# Binding a helix and loop on a Gp49 family protein

The binder covers a surface formed by a short strand, a loop and a helical stretch whose two isoleucines lie among charged side chains. This surface belongs to our target, a Gp49 family protein from Bacteroidales.

Target sequence: MITVTKEDVLANMQDVIVRTVMEFDKPCTYVTVRMKNGFTLRESTTCVDPANYSEEIGKEICLRKIEDKVWFLLGYALQDKHPINQTFKDRLINEQQDLAEKLSKLCAFVDTPKFEEVVKDEHQRDLLLQQREHMGEYLNILNQRIEVLK

Starting minibinder, 71 residues: MSIFEKLAQAETKNPQKVGKAIAKGFGFSEKFAKMSLKELGKKLASYPDLGEKDEIKVYNQLRAEGLGDVL

A model of the two together, with the target as the first chain:
Amino acid sequence: MITVTKEDVLANMQDVIVRTVMEFDKPCTYVTVRMKNGFTLRESTTCVDPANYSEEIGKEICLRKIEDKVWFLLGYALQDKHPINQTFKDRLINEQQDLAEKLSKLCAFVDTPKFEEVVKDEHQRDLLLQQREHMGEYLNILNQRIEVLK
Amino acid sequence: MSIFEKLAQAETKNPQKVGKAIAKGFGFSEKFAKMSLKELGKKLASYPDLGEKDEIKVYNQLRAEGLGDVL
């Protein structure tokens, strides 16, 4: 079953900044969360009586607001990966396009001096060159399958 | 009256256990668990962003630990 879990949500809330800022002589809690993909969310809160201010309480309130947003965003992201209206042919075409783009990037990368500068392990370099070959063979197969469906 | 106002005025034989349960339910640090139940309740009651969902979480956490009678 394809679903968003609490574990997925919490895993996207591990990178947290908490700060207290004085605004109009009242402390205010600000929380920023960075999700795994770099997307950031922020919330704030304050209390009625400054004497009762607690950054820890404010942090928890803000994190709960952010958690609701993370649930919503992960739900959308999951649906985006599994669109209801895609046909088998659409999925095959999308697979071919995705593979072609990835292969193009890999080919461009291995053909530059950056390849040896970034990938220092000789065995890893060999595996990437093998990967390029296998991706090319896979892409050829996908192209033939798409042509048959026309 | 919110659950947090009730907690600030609650009389219980085990205020430290109640405070710890609330802190656990909110994910607060151990430092926060040392706060008196009266002080914790007063502070939580001062945050208008805490609503019915938060009150239900506190209620459920207290019941789960056998502490529901404080409310």

All structures and binding outcomes here come from computation, not laboratory measurement. Each mutant is made from, and compared with, the best design so far, called the reference. Changes always refer to the binder.

## L44R, Y47H and D54Y

Q: Does the mutant with L44R, Y47H and D54Y outperform the reference at binding?

A: No, it is predicted to do far worse. In the reference, binder Leu44 and Tyr47 cover target Ile57, while binder Asp54 forms a salt bridge with target Arg64. The mutant cannot be placed reliably. Losing nonpolar cover may hurt, but these changes are not separated here.

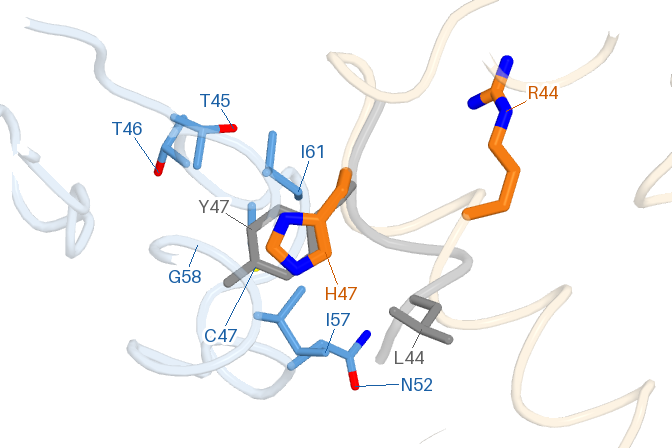
Y47H and L44R, with old side chains gray, new ones orange and target residues, including Ile57 and Ile61, blue. Here and below, any dashes link polar atoms that lie close in one sampled model; only those that persist from model to model count as bonds in the text.

## K42Q

Q: Is K42Q worth making?

A: Not for binding; no real difference is expected. Lys42, in the binder's fourth helix, rests against target Asn52, which glutamine only grazes. That contact seems dispensable.

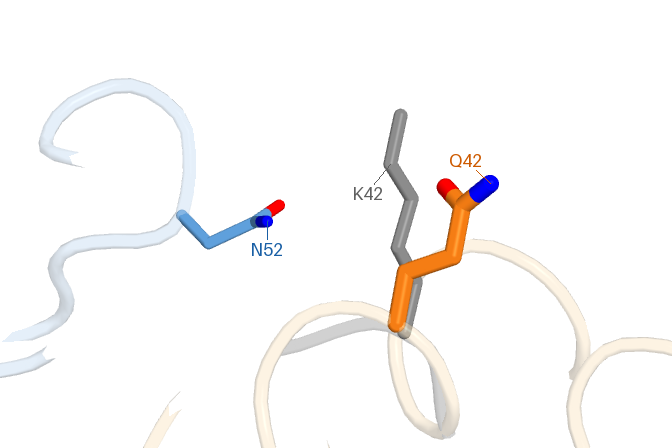
K42Q beside target Asn52.

## D49W

Q: Does D49W weaken or strengthen the binder's grip?

A: It weakens the predicted grip. The binder's loop residue Asp49 hydrogen-bonds to target Thr45 and pairs with the positive charge of target Lys65. Bulky, neutral tryptophan cannot reproduce that pairing, which may explain why no dependable binding arrangement emerges.

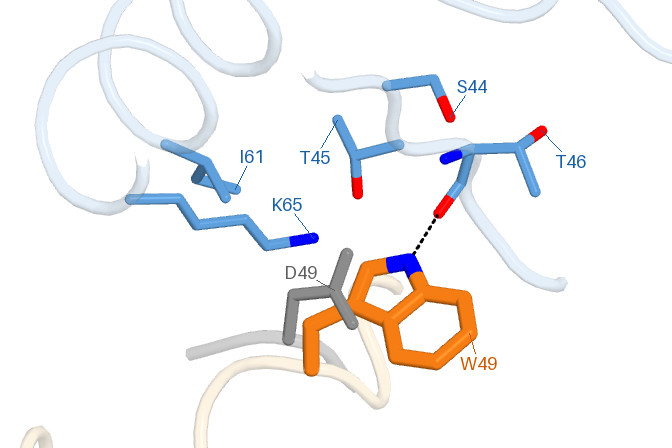
D49W near target Thr45 and Lys65.

## F26R

Q: Does the F26R mutant outperform the reference?

A: No, they are predicted to perform alike. Phe26, in the binder's second helix, leans on target Arg64. Arginine gains a salt bridge to target Glu60 but brings its positive charge near that of Arg64, so attraction and repulsion may cancel.

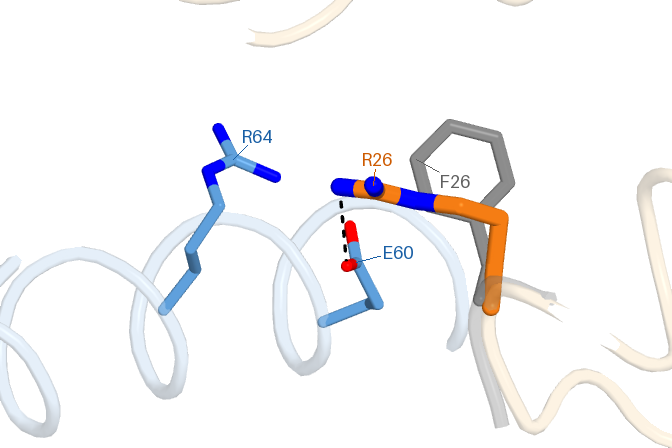
F26R with target Glu60 and Arg64.

## S29N, K43Y and P48Q

Q: Suppose we combine S29N, K43Y and P48Q. Worth it?

A: Probably not; binding is predicted to fall sharply. In the reference, binder Ser29 only brushes target Glu56, binder Lys43 lies against target Asn52 and Ile57, and binder Pro48 meets target Val48. The mutant's position is uncertain. Removing rigid proline could loosen the binding loop, though no single change can be blamed.

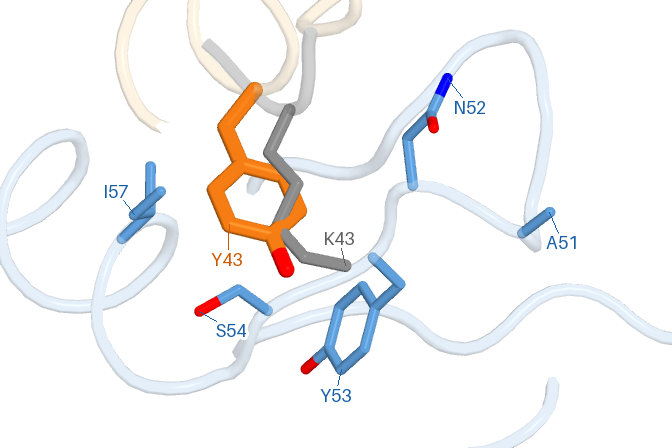
K43Y near target Asn52 and Ile57.

## L44K

Q: Does L44K loosen or tighten the binder's hold?

A: The prediction is a looser hold. Leu44, in the binder's fourth helix, makes a hydrophobic contact with target Ile57. With lysine, no trustworthy complex appears, plausibly because burying a charge against isoleucine is costly.

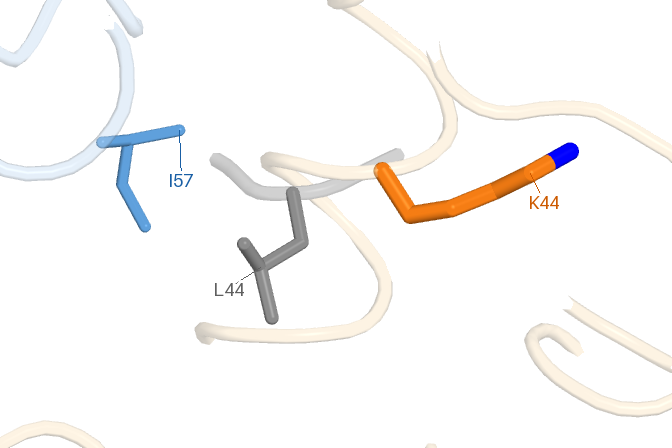
L44K beside target Ile57.

## D54Y

Q: Does D54Y alone beat the reference at binding?

A: No, computed binding is similar. Asp54, in the binder's fifth helix, gives up its salt bridge to target Arg64, and tyrosine lies against that arginine instead. Binder Lys57 also no longer sits near the like charge of Arg64, which may help compensate.

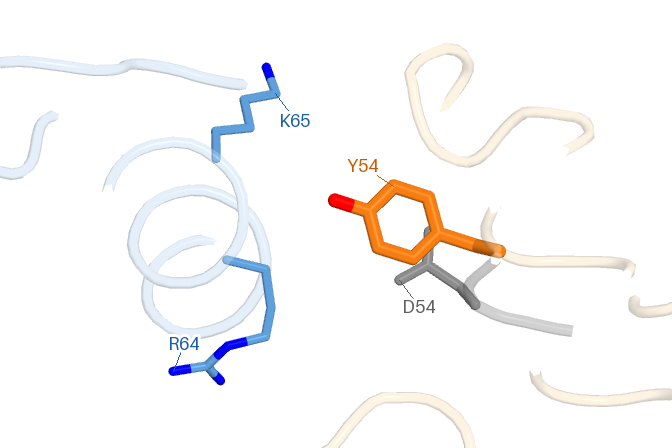
D54Y with target Arg64 and Lys65.

## Y47L, P48V and D49V

Q: Would Y47L, P48V and D49V together pay off?

A: Probably not; a large loss of binding is predicted. The original binder loop hydrogen-bonds to target Ser54 and Thr45 and forms a salt bridge with target Lys65. The new nonpolar side chains can do neither, and the mutant finds no convincing placement. Hydrophobicity alone appears insufficient here.

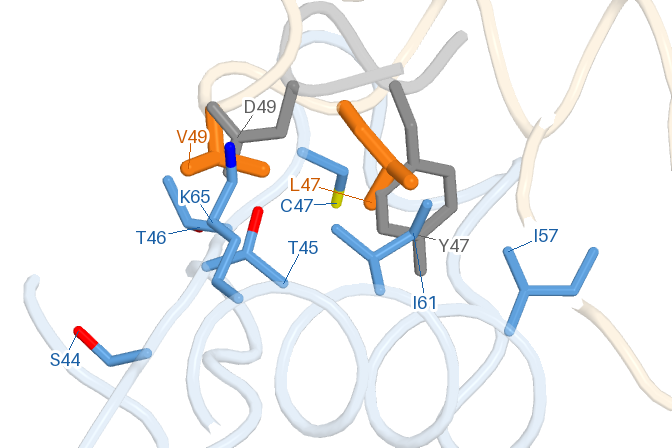
Y47L and D49V near target Thr45, Ile61 and Lys65.

## Y47I

Q: Does Y47I weaken or strengthen the grip?

A: Weakens it, by prediction. Binder Tyr47 nestles against target Thr45, Thr46, Cys47, Ile57 and Ile61, and hydrogen-bonds to the backbone of target Ser54. Isoleucine lacks both the ring's reach and its hydroxyl, a likely reason the modelled complex becomes unreliable.

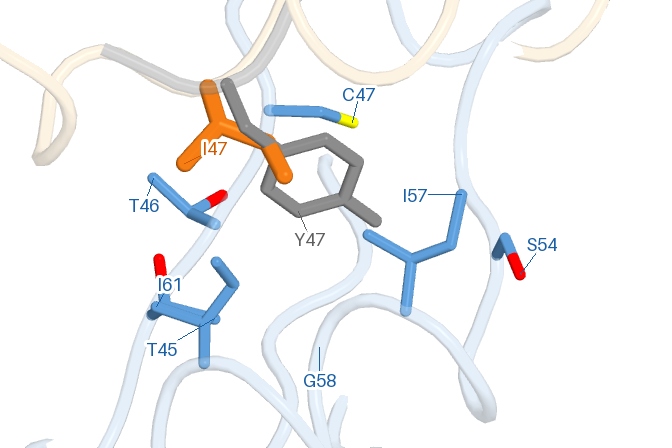
Y47I among target Cys47, Ser54, Ile57 and Ile61.

## F28I

Q: Does the F28I mutant outperform the reference?

A: Yes, it is predicted to bind better. The binder's loop residue Phe28 touches target Ile57 and Glu60, whereas isoleucine touches Glu56 and Ile57. Binder Phe26 now reaches target Ile57 and Ile61, and binder Phe32 reaches target Ser54, so the smaller side chain may let its neighbours settle. F28I joins the reference.

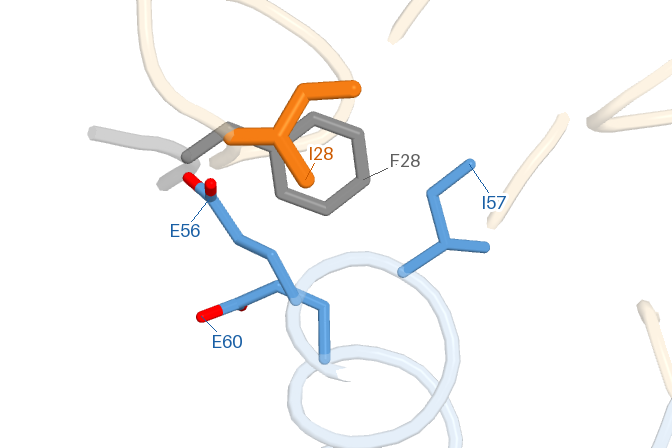
F28I with target Glu56, Ile57 and Glu60.

## D54S

Q: What about D54S? Is it worthwhile?

A: Not for binding, which is expected to stay level. Binder Ser54 replaces aspartate's salt bridge to target Arg64 with a hydrogen bond. As with tyrosine, a negative charge here appears optional.

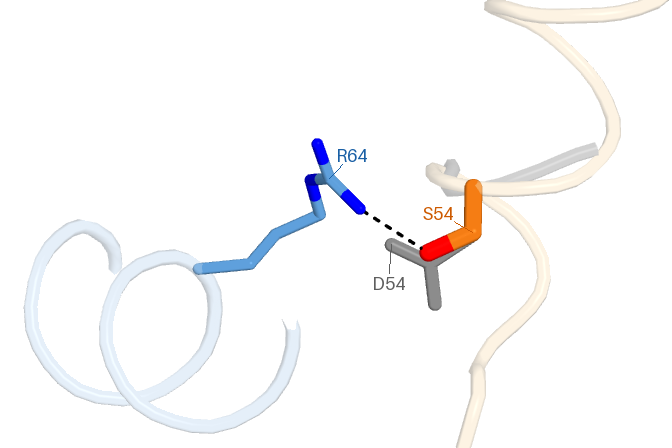
D54S beside target Arg64.

## F26L

Q: Does F26L weaken or strengthen the binder's hold?

A: It strengthens the predicted hold. Binder Phe26 lies against target Ile57, Glu60 and Ile61, while Leu26 instead makes a backbone hydrogen bond with target Arg64. The binder shifts: its Ile28 moves onto Arg64, and its Ser29 trades a backbone hydrogen bond with target Glu56 for one with Glu60. The gain may come from this reseating. F26L is carried forward with F28I.

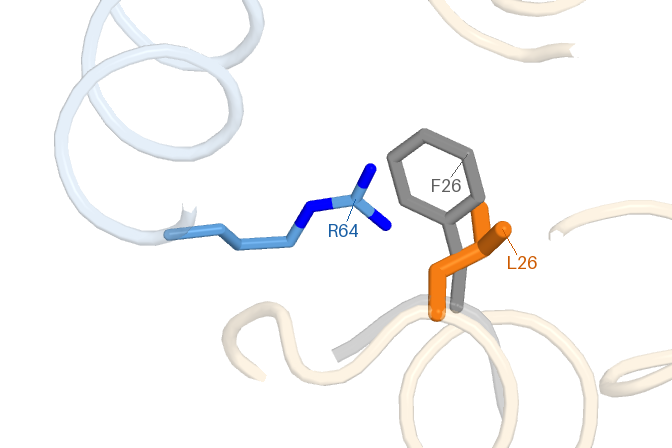
F26L near target Arg64, with the old binder laid onto the new pose.

## F32L

Q: Does the F32L mutant outdo the reference?

A: No, their predicted binding is about equal. Either side chain, in the binder's third helix, contacts target Glu56, Ile57 and Glu60, so the aromatic ring seems unnecessary. The reference keeps Phe32.

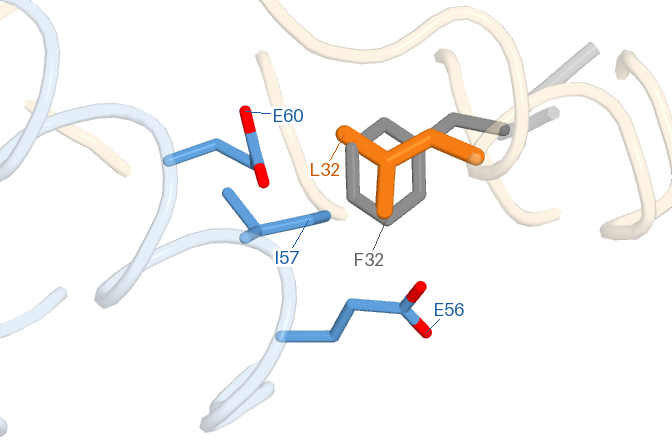
F32L against target Glu56, Ile57 and Glu60.

## K31S

Q: Is K31S worth adopting?

A: Probably not; binding is predicted to fall. Lys31, in the binder's third helix, forms a salt bridge with target Glu56, while serine makes no lasting contact. Yet F32L loses that bridge without penalty, so the bridge alone does not explain the result.

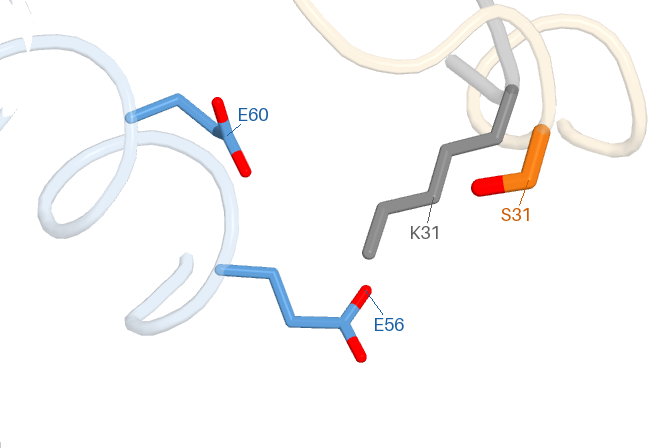
K31S near target Glu56 and Glu60.

## I28H

Q: Does I28H loosen or tighten the grip?

A: It is expected to loosen it. Binder Ile28 rests on target Glu60 and Arg64, but histidine retains only Glu60. Its more polar ring may be a poorer match for the hydrocarbon stems of those side chains.

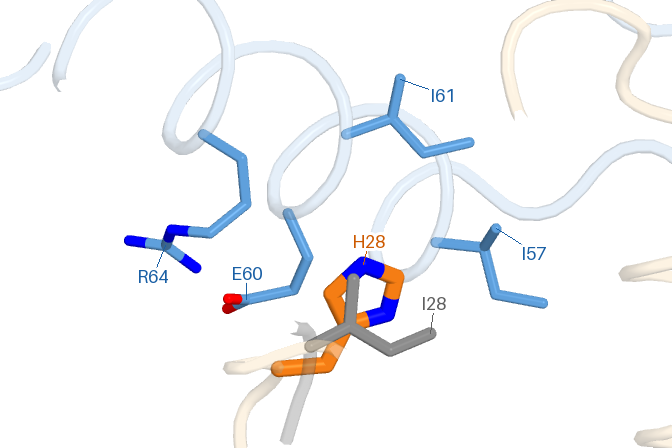
I28H with target Glu60, Ile61 and Arg64.

## L26G

Q: Does the L26G mutant outperform the reference?

A: No, it is predicted to underperform. Glycine preserves the backbone hydrogen bond with target Arg64, but binder Ile28 and Asp49 lose their packing against target Arg64 and Lys65, respectively. Flexible glycine may unsettle the binder's second helix.

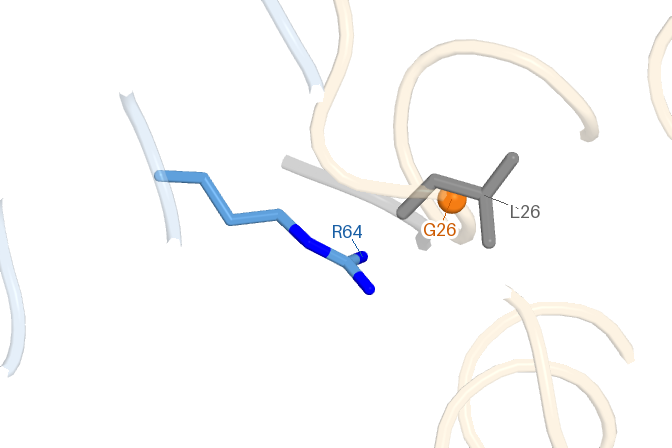
L26G beside target Arg64.

## I28V, S29N and Y47S

Q: Consider I28V, S29N and Y47S together. Worth it?

A: Probably not; predicted binding drops steeply. Binder Val28 and Asn29 retain their predecessors' contacts around target Glu60. Binder Ser47, however, only skims target Thr46 and Ile61 and loses tyrosine's hydrogen bond to target Ser54. The missing ring is a plausible cause, though this mutant does not isolate it.

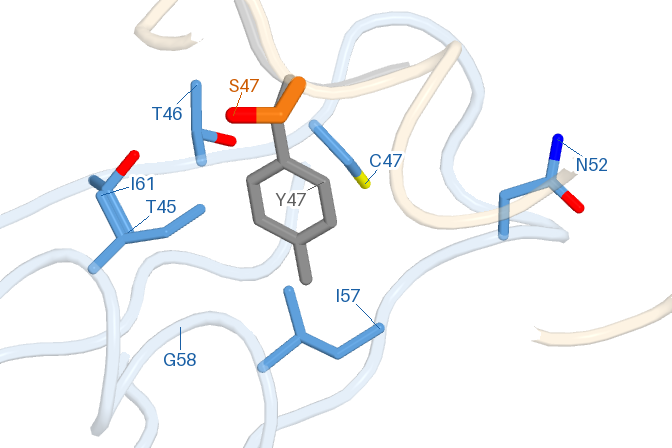
Y47S near target Thr46, Ile57 and Ile61.

## S29K, S46V and D49Q

Q: Do S29K, S46V and D49Q weaken or strengthen the grip?

A: They greatly weaken the computed grip. In the reference, binder Ser29 hydrogen-bonds with target Glu60, binder Ser46 with target Val48 and Asn52, and binder Asp49 with target Thr45. Valine lacks serine's hydroxyl, and glutamine lacks the charge that attracts target Lys65. Either could matter, but the mutant's structure is too uncertain to say.

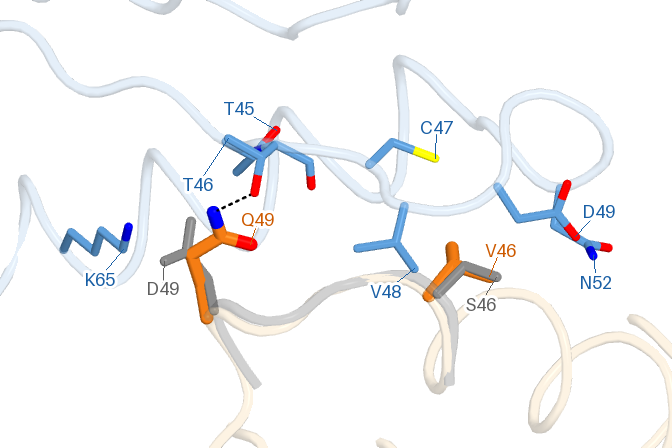
S46V and D49Q near target Thr45, Asn52 and Lys65.

## I28F, F32L and S46D

Q: Does the mutant with I28F, F32L and S46D outperform the reference?

A: Yes, better binding is predicted. Binder Phe28 adds target Ile61 to isoleucine's contacts, and binder Leu32 keeps those of phenylalanine. Asp46, in the binder's fourth helix, retains serine's bonds, adds hydrogen bonds to the backbone of target Val48 and Asp49, and fits against target Cys47 and Val48. A carboxylate suits a loop's exposed backbone amides, but its contribution is not isolated. All three changes are kept.

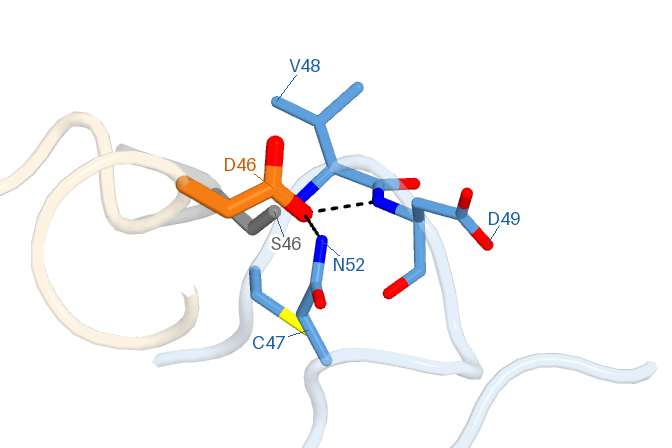
S46D with target Cys47, Val48, Asp49 and Asn52.

## What this target wants

The last mutant is the best overall, predicted to bind far better than the start, with a confidently modelled interface. It carries F26L, F32L and S46D, and position 28 is back to phenylalanine.

Final sequence: MSIFEKLAQAETKNPQKVGKAIAKGLGFSEKLAKMSLKELGKKLADYPDLGEKDEIKVYNQLRAEGLGDVL

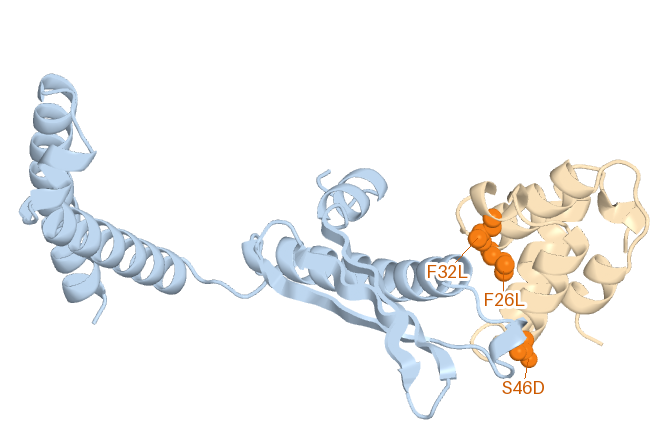
The final complex, with the target pale blue, the binder pale orange and side chains that differ from the start as orange spheres.

The predictions favor an interface built on binder Tyr47, spanning the target's loop and isoleucines, binder Leu44, covering target Ile57, and binder Asp49, engaging target Thr45 and Lys65. Aspartate at binder position 46, facing the target's loop backbone, belongs to the best combination.

Along the target helix, they favor leucine at binder position 26, lysine at 31 and a hydrophobic residue at 28, whose best size may depend on its neighbours. Binder position 32 accepts leucine or phenylalanine, and positions 42 and 54 tolerate the single changes tried. The predictions argue against a positive charge at 44, a smaller side chain at 47, losing the carboxylate at 49, glycine at 26, histidine at 28 and serine at 31.